Target, elongation factor 1-beta from Methanosarcina acetivorans: MGDVAAKIKIMPESIETDLAELKEKIKAVIPAKADLHGDIVEEPIAFGLKALIVTLIVNDEEGGTEPAEEAFAKVSGVENVQVLEAYRI

Starting minibinder, 91 residues: GKLMKILEERKKEEYENSGYLEIYSDDDYSIIMYLEGNHVYVELFKGEDADDDNYITELFFPKSVVEKYDNISEEDLEQVKRTLLKKAARQ

Predicted starting complex, target first:
Amino acid sequence: MGDVAAKIKIMPESIETDLAELKEKIKAVIPAKADLHGDIVEEPIAFGLKALIVTLIVNDEEGGTEPAEEAFAKVSGVENVQVLEAYRI
Amino acid sequence: GKLMKILEERKKEEYENSGYLEIYSDDDYSIIMYLEGNHVYVELFKGEDADDDNYITELFFPKSVVEKYDNISEEDLEQVKRTLLKKAARQ
Repeated sequence: MGDVAAKIKIMPESIETDLAELKEKIKAVIPAKADLHGDIVEEPIAFGLKALIVTLIVNDEEGGTEPAEEAFAKVSGVENVQVLEAYRI
Repeated sequence: GKLMKILEERKKEEYENSGYLEIYSDDDYSIIMYLEGNHVYVELFKGEDADDDNYITELFFPKSVVEKYDNISEEDLEQVKRTLLKKAARQ
């Protein structure tokens, strides 16, 4: 069908950002038409900074990853949001 | 700390000098670090020189992330390399 698995990287504002709280805020704003696949993973970046990696199942015909990207970018503590990869399933 | 002071000094002199700090270089790759606005950029280049034609990818983060650093440890450098190469492979 039009389902896509996408990995989205969420960069926190600082190394002091509480990642556990950030994960909960991110889960709370996942669009209704997107499904969280697995856990939100912490990925080391550099200098003690870690990013969150969110894997979502979305539908291309219903906006793909854009609704999630917009929602995540508005969450307090988020510096930026980047889609790392997306593949059809 | 000292790292941020170095980056600030390089930025101030960018019209007379390169404007960046080279943090790694070998035959295969080079990595530079520089301050731009409120962010620190770390860029990966193919080969020993950070020529624009050899640019591969970059990462960036708020400058506060390294505010307290005096130097870049071997462990920090290895993590930077891993992150940049992983990003390059995804492209």

The site centred on the target's Phe47, in a loop between the strand carrying Glu43 to Ala46 and the strand carrying Leu49. The starting binder surrounded that ring with Met33, Phe61, Val66, Tyr69, Ile72, Asp76 and Val80. Its third helix ran along target Glu43, Pro44 and Ile45, while its sheet reached target Glu13 and Glu79.

All structures and binding outcomes here were computed, and none was measured. Residues belong to the binder unless marked as the target's.

## Design 1: position 61

Isoleucine in place of Phe61, in the fourth strand, was predicted to be harmless. The branched side chain lay against target Phe47 and Leu49 as the ring had, suggesting that this hydrophobic patch did not need an aromatic partner. New contacts with target Glu13 and Ile15 brought no net benefit, and the starting design remained the current lead.

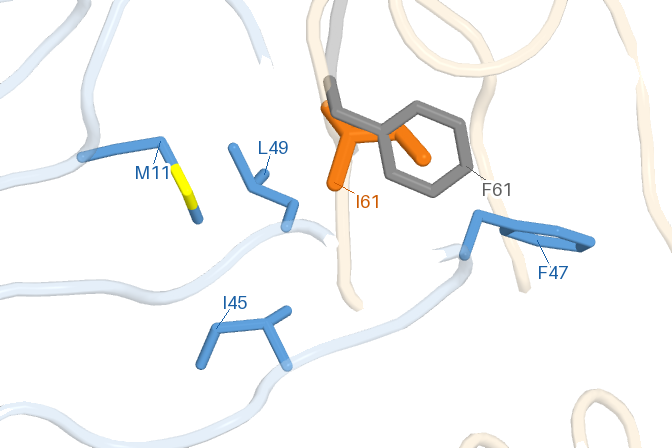
Isoleucine (new, orange) in place of Phe61 (old, gray), with target Met11, Ile45, Phe47 and Leu49 in blue. The close-ups each come from a single predicted structure, whose polar contacts are dashed; the text follows the consensus of the predictions, so the two can differ.

## Design 2: positions 61, 69, 80 and 90

Arginine in place of Phe61, phenylalanine in place of Tyr69, methionine in place of Val80 and histidine in place of Arg90 were together predicted to be very harmful. The binder could not be placed reliably. Possible causes included a charge in the hydrophobic pocket, loss of Tyr69's hydrogen bond to the target Phe47 backbone, and loss of Arg90's salt bridge to target Glu43.

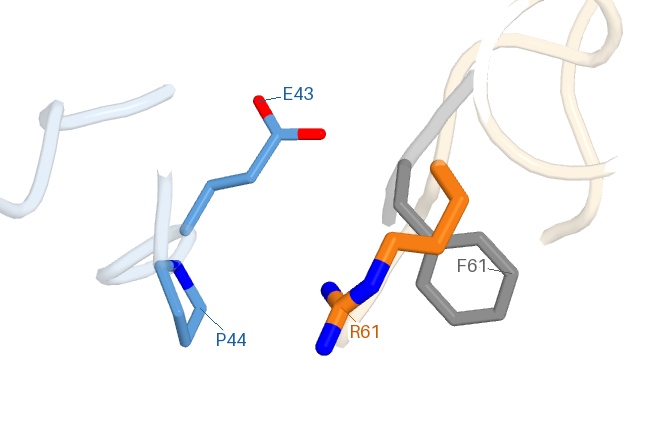
Arginine in place of Phe61, with target Glu43 and Pro44 and the old binder overlaid on the new pose.

## Design 3: position 79

Methionine in place of Gln79, in the third helix, was predicted to be very harmful. Glutamine had rested on target Pro44, and without it no dependable complex emerged. Methionine should also be able to pack on proline, so that contact did not explain the result.

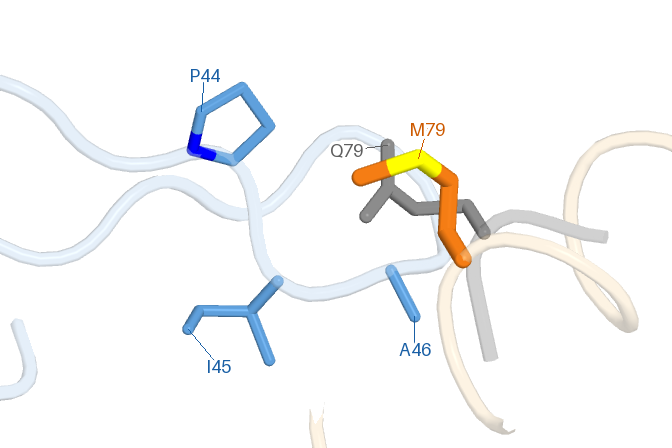
Methionine in place of Gln79, beside target Pro44, Ile45 and Ala46.

## Design 4: positions 66, 76, 80 and 87

This design put tyrosine in place of Val66, valine in place of Asp76, tryptophan in place of Val80 and tyrosine in place of Lys87, and was predicted to be severely harmful. Its binding mode was uncertain. The first three positions had bordered target Phe47, so large rings at 66 and 80 may have filled the space it needed.

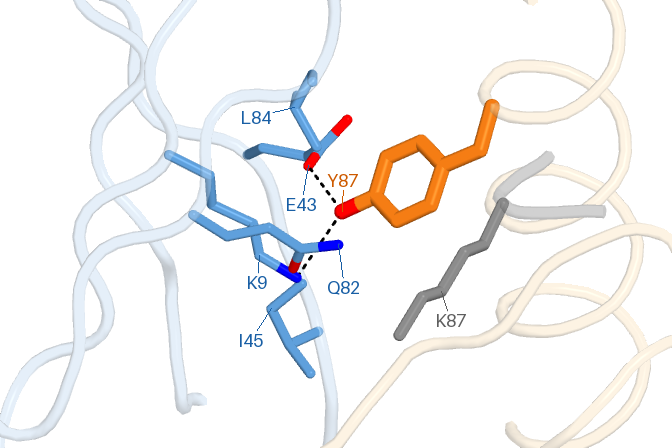
Tyrosine in place of Lys87, with target Lys9, Glu43, Ile45, Gln82 and Leu84.

## Design 5: position 39

Phenylalanine in place of His39, in the third strand, was predicted to be slightly helpful. A hydrogen bond to target Glu79 gave way to packing on the same residue. Glutamate offers a short hydrocarbon stem as well as a charged tip, which may be why either partner served. This design became the current lead.

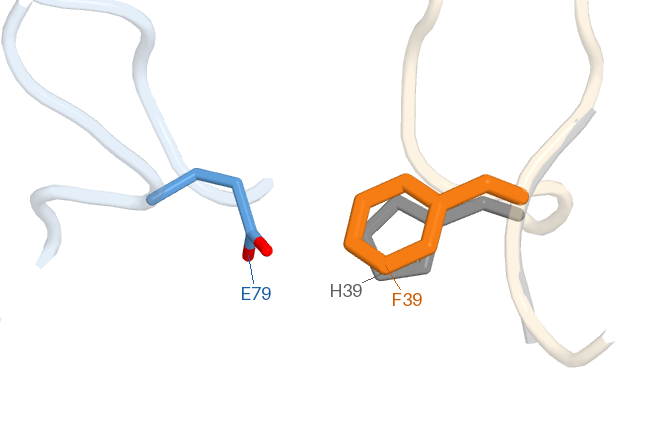
Phenylalanine in place of His39, next to target Glu79.

## Design 6: position 80

Isoleucine in place of Val80, in the third helix, was predicted to be very harmful. Valine had touched target Phe47, and the mutant gave no trustworthy placement. An extra carbon may have crowded the pocket as it was then lined, though no reliable structure was available to show this.

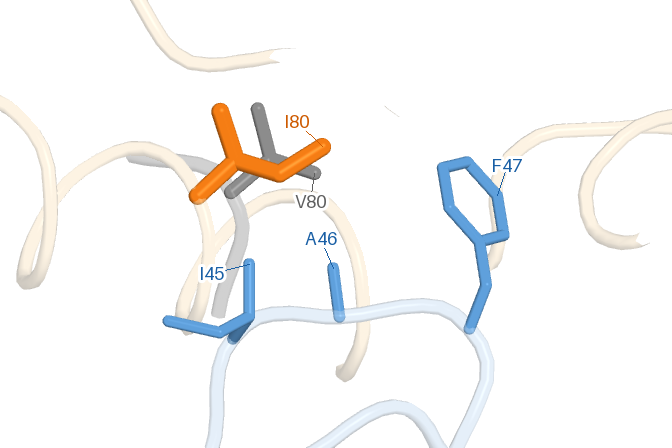
Isoleucine in place of Val80, with target Ile45, Ala46 and Phe47.

## Design 7: positions 62, 76, 83 and 90

Combining lysine in place of Pro62, isoleucine in place of Asp76, methionine in place of Thr83 and tryptophan in place of Arg90 was predicted to be very harmful. The complex was left unresolved. Thr83 had hydrogen-bonded to the backbone of target Ile45, and Arg90 had paired with target Glu43. Their replacements lacked the hydroxyl and the charge, a plausible part of the cost.

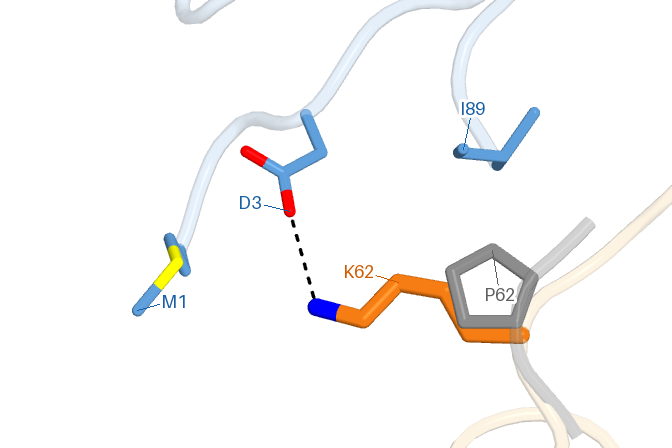
Lysine in place of Pro62, with target Met1, Asp3 and Ile89 and the old binder overlaid on the new pose.

## Design 8: positions 2, 39, 60 and 81

Glutamate in place of Lys2, histidine in place of Phe39, and isoleucine in place of both Phe60 and Lys81 were predicted to be strongly harmful as a set. No convincing arrangement was found. Neither lysine had held a steady target contact, Phe60 had only grazed target Met11 and Asn80, and histidine beside target Glu79 had earlier been just slightly behind phenylalanine. The contacts left so large a loss unexplained.

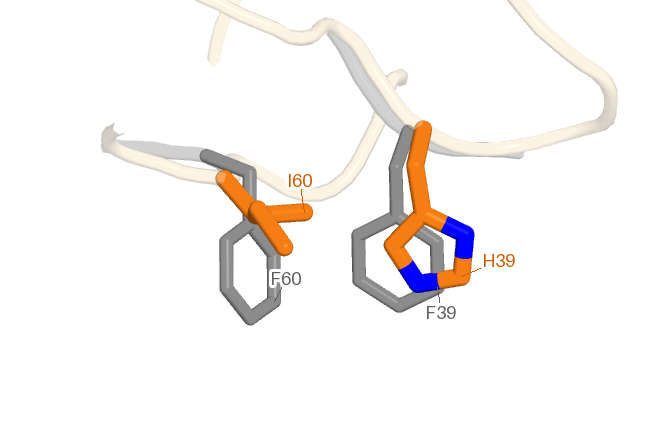
Histidine in place of Phe39 and isoleucine in place of Phe60, with the old binder overlaid on the new pose and no target residue near enough to draw.

## Design 9: positions 39, 42, 72 and 87

Histidine in place of Phe39, isoleucine in place of Val42, valine in place of Ile72 and asparagine in place of Lys87 were together predicted to be helpful. His39 recovered its hydrogen bond to target Glu79. In the third strand, Ile42 just reached target Phe47, while the smaller Val72 still met that ring from its loop. Asn87 gave up a faint contact with target Gln82, and Arg90 regained target Leu84.

A better-shaped pocket was one possible reason, but no single mutation could be credited. All four were carried into the current lead.

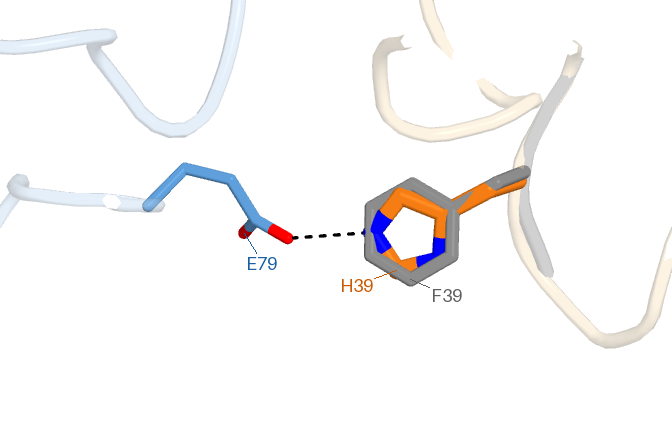
Histidine in place of Phe39, next to target Glu79.

## Design 10: position 80

Isoleucine in place of Val80 was this time predicted to be harmless. It kept valine's contact with target Phe47, while Leu3 reached that ring and Val65 met target Ile15. The contrast with design 6 suggested that the smaller Val72 had left room, although three other positions also differed. With no net gain, Val80 stayed.

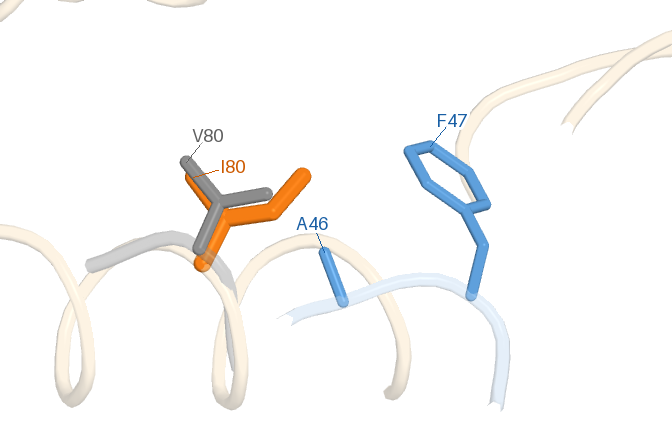
Isoleucine in place of Val80, with target Ala46 and Phe47.

## Design 11: position 61

On the current lead, isoleucine in place of Phe61 was predicted to be helpful. Position 61 still lay against target Phe47 and Leu49, but Leu3 and Val65 now joined the packing around the target's ring as Val66 left it. The same mutation had been neutral in design 1, so its value apparently depended on the changes at 42, 72 or 87. This design became the current lead.

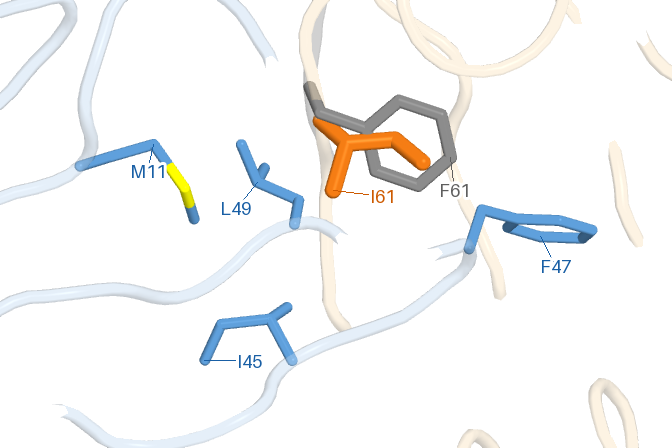
Isoleucine in place of Phe61, among target Met11, Ile45, Phe47 and Leu49.

## Design 12: positions 3, 65, 79 and 80

Phenylalanine in place of each of Leu3, Gln79 and Val80, with glutamate in place of Val65, was predicted to be very harmful. The binder shifted to another pose. Phe3 had no steady partner, Glu65 met target Tyr87, Phe79 lay on target Met1, Val4 and Ala86, and Phe80 brushed the last of these. Added bulk and a charge probably made the pocket unsuitable for target Phe47.

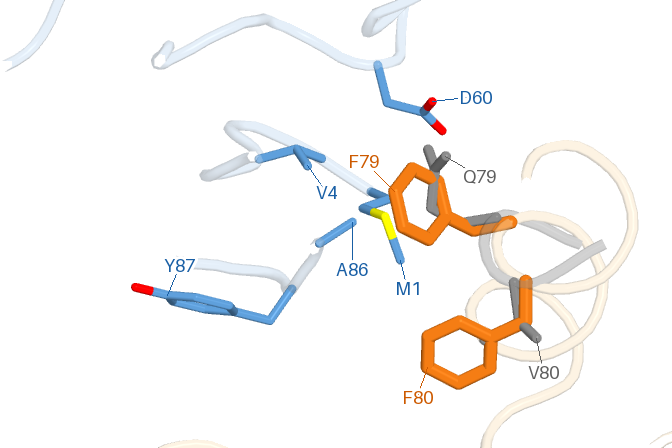
Phenylalanine in place of Gln79 and Val80, with target Met1, Val4, Asp60, Ala86 and Tyr87 and the old binder overlaid on the new pose.

## Design 13: position 79

Tyrosine in place of Gln79 was predicted to be severely harmful. The ring kept the contact with target Pro44, but Val65 lost target Phe47 and Lys86 lost its salt bridge to target Glu43. New interactions elsewhere with target Pro44, Ile45 and Glu85 did not compensate. The exchange suggested that the third helix sat differently without glutamine.

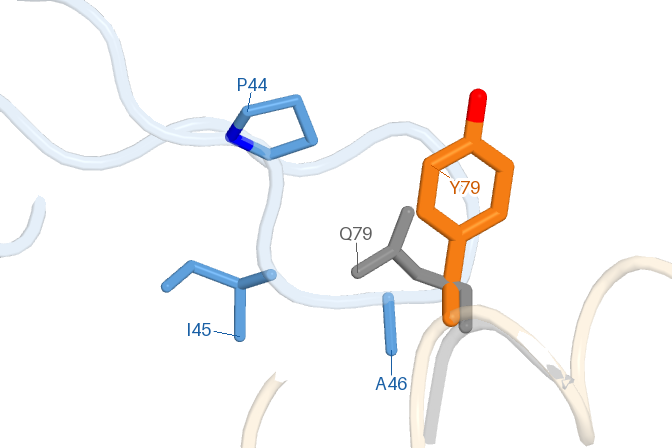
Tyrosine in place of Gln79, beside target Pro44, Ile45 and Ala46.

## Design 14: positions 33, 39, 60 and 62

Isoleucine in place of both Met33 and Phe60, lysine in place of His39 and phenylalanine in place of Pro62, all in the sheet, were predicted to be harmful. Ile33 lost target Phe47 and Ile60 lost target Asn80, perhaps for lack of reach. Lys39 only skimmed target Glu79, while Phe62 kept that residue but lost target Glu13. Leu3 and Val65 also left target Phe47, though Val66 returned to it and packing on target Ile45 grew. The cost could not be assigned to any one mutation.

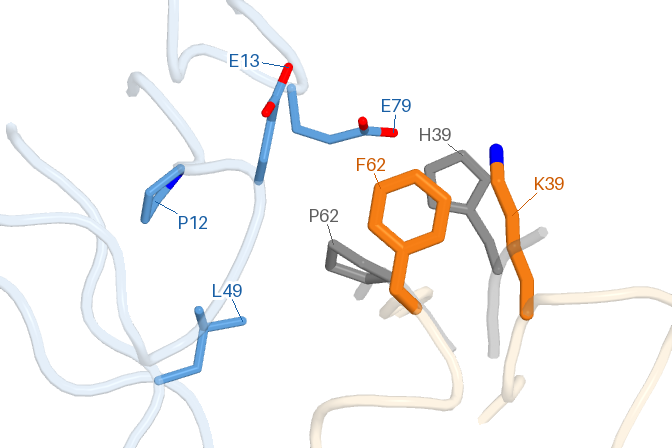
Phenylalanine in place of Pro62 and lysine in place of His39, with target Pro12, Glu13, Leu49 and Glu79.

## Design 15: positions 64, 76, 77 and 90

This design put lysine in place of Ser64, isoleucine in place of Asp76, alanine in place of Leu77 and tyrosine in place of Arg90, and was predicted to be very harmful. Tyr90 lay on target Lys7, Leu84 and Glu85 but could not replace the salt bridge to target Glu43. Ile76 stayed on target Phe47, yet Val65 and Val72 both lost it. Leu77 had made no steady target contact, so any cost of shortening it probably arose within the binder's fold.

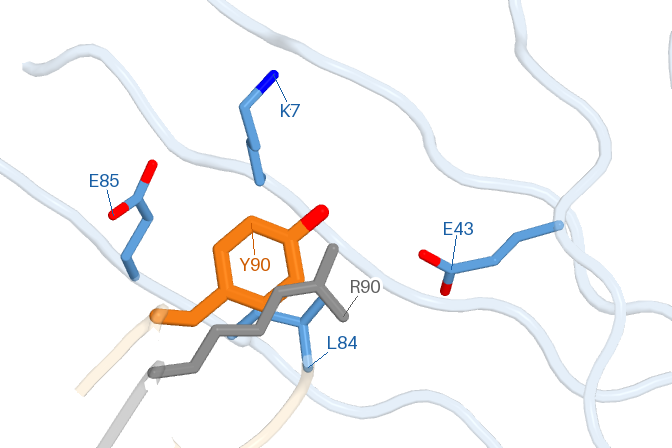
Tyrosine in place of Arg90, with target Lys7, Glu43, Leu84 and Glu85.

## Design 16: position 65

Tryptophan in place of Val65, in the second helix, was predicted to be strongly harmful. It kept valine's contacts with target Phe47 and Leu49, added target Ser14, Ile15 and Gly48, and hydrogen-bonded to the target backbone at Ala46 and Phe47. Meanwhile Phe60 lost target Asn80. The richer contacts did not explain the outcome, though fitting so large a ring may have strained the interface.

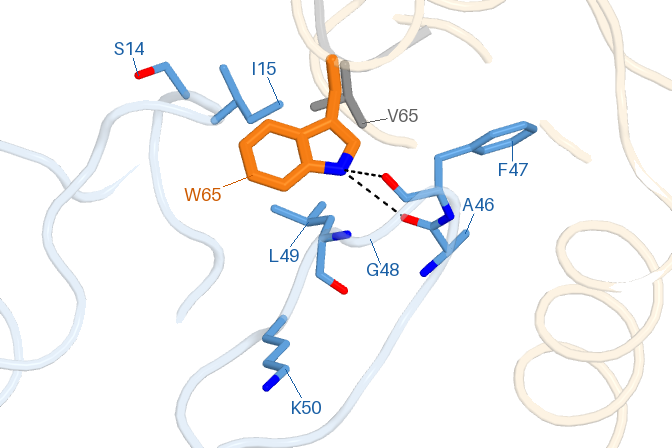
Tryptophan in place of Val65, with target Ser14, Ile15 and Ala46 through Lys50.

## Design 17: position 60

Methionine in place of Phe60, in the fourth strand, was predicted to be harmful. The ring had rested on target Asn80, whereas methionine made only glancing contact there and at target Met11. Leu59 gained target Ile45 and Val66 gained target Phe47 without making up the difference. A flat, rigid ring may suit the asparagine better than an aliphatic chain does.

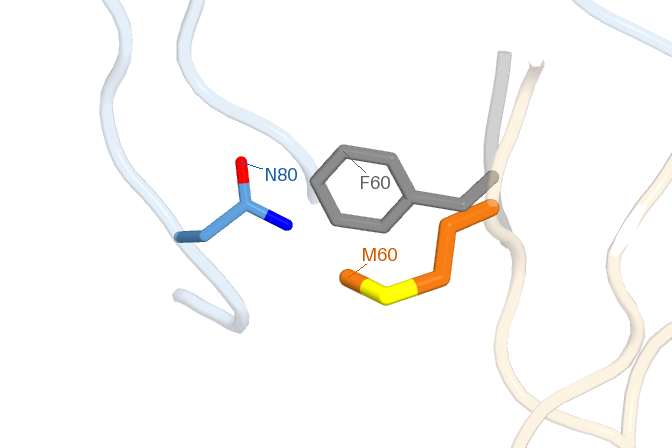
Methionine in place of Phe60, next to target Asn80.

## Design 18: position 79

Isoleucine in place of Gln79 was predicted to be very harmful. Packing on target Pro44 dwindled to light contact, Phe60 lost target Asn80, and both Ile61 and Val65 lost target Phe47. Flexible, aromatic and branched replacements had all fared badly here, hinting that glutamine's polar amide mattered in a way its contacts did not reveal.

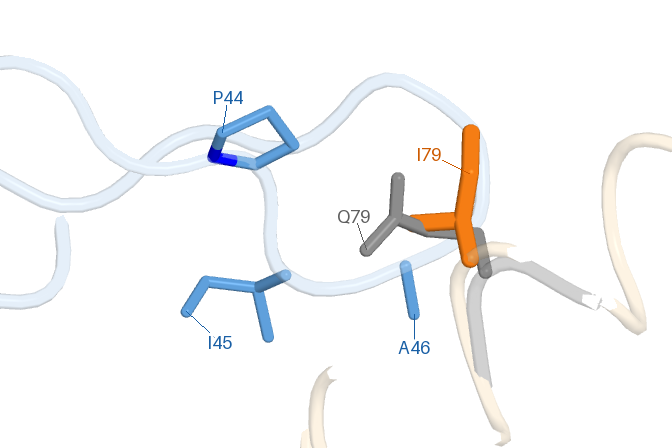
Isoleucine in place of Gln79, beside target Pro44, Ile45 and Ala46.

## The resulting binder

Design 11 was the best overall: GKLMKILEERKKEEYENSGYLEIYSDDDYSIIMYLEGNHVYIELFKGEDADDDNYITELFIPKSVVEKYDNVSEEDLEQVKRTLLKNAARQ

It differed from the start by Ile42, Ile61, Val72 and Asn87, and was predicted to be a far better binder, with a confidently modelled interface.

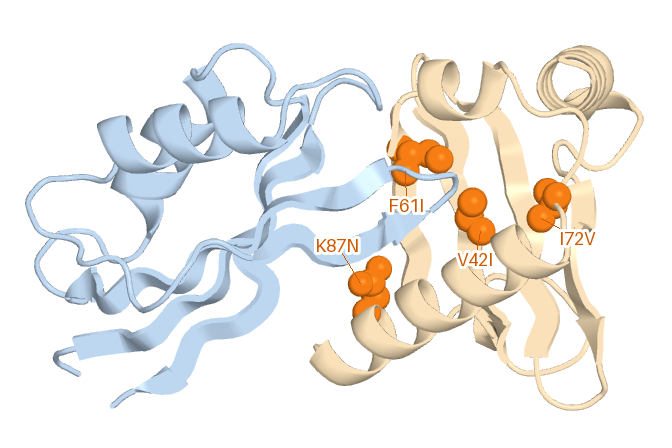
The whole final complex, with the target pale blue, the binder pale orange and side chains that differ from the start as orange spheres.

## What the target wants

The predictions favored a close-fitting, largely hydrophobic pocket for target Phe47, lined by Leu3, Met33, Ile61, Val65, Tyr69, Val72 and Asp76, with Ile61 and Val65 also covering target Leu49. Modest aliphatic side chains suited positions 61, 65, 72 and 80, and the effect of isoleucine at 61 or 80 depended on the rest of the sequence.

Around the pocket, they favored keeping Tyr69 and Thr83 for hydrogen bonds to the target backbone, and positive charges at 86 and 90 for target Glu43, although none of these was changed alone. The preferred arrangement also had glutamine at 79 on target Pro44, phenylalanine at 60 on target Asn80, and Pro62 and a ring at 39 beside target Glu79.

They weighed most clearly against hydrophobic replacements for Gln79 and tryptophan at 65. Combined mutations also cautioned against new charges or large rings in the pocket, and against giving up Arg90. Extra contacts at the rim were no substitute for a good fit around target Phe47.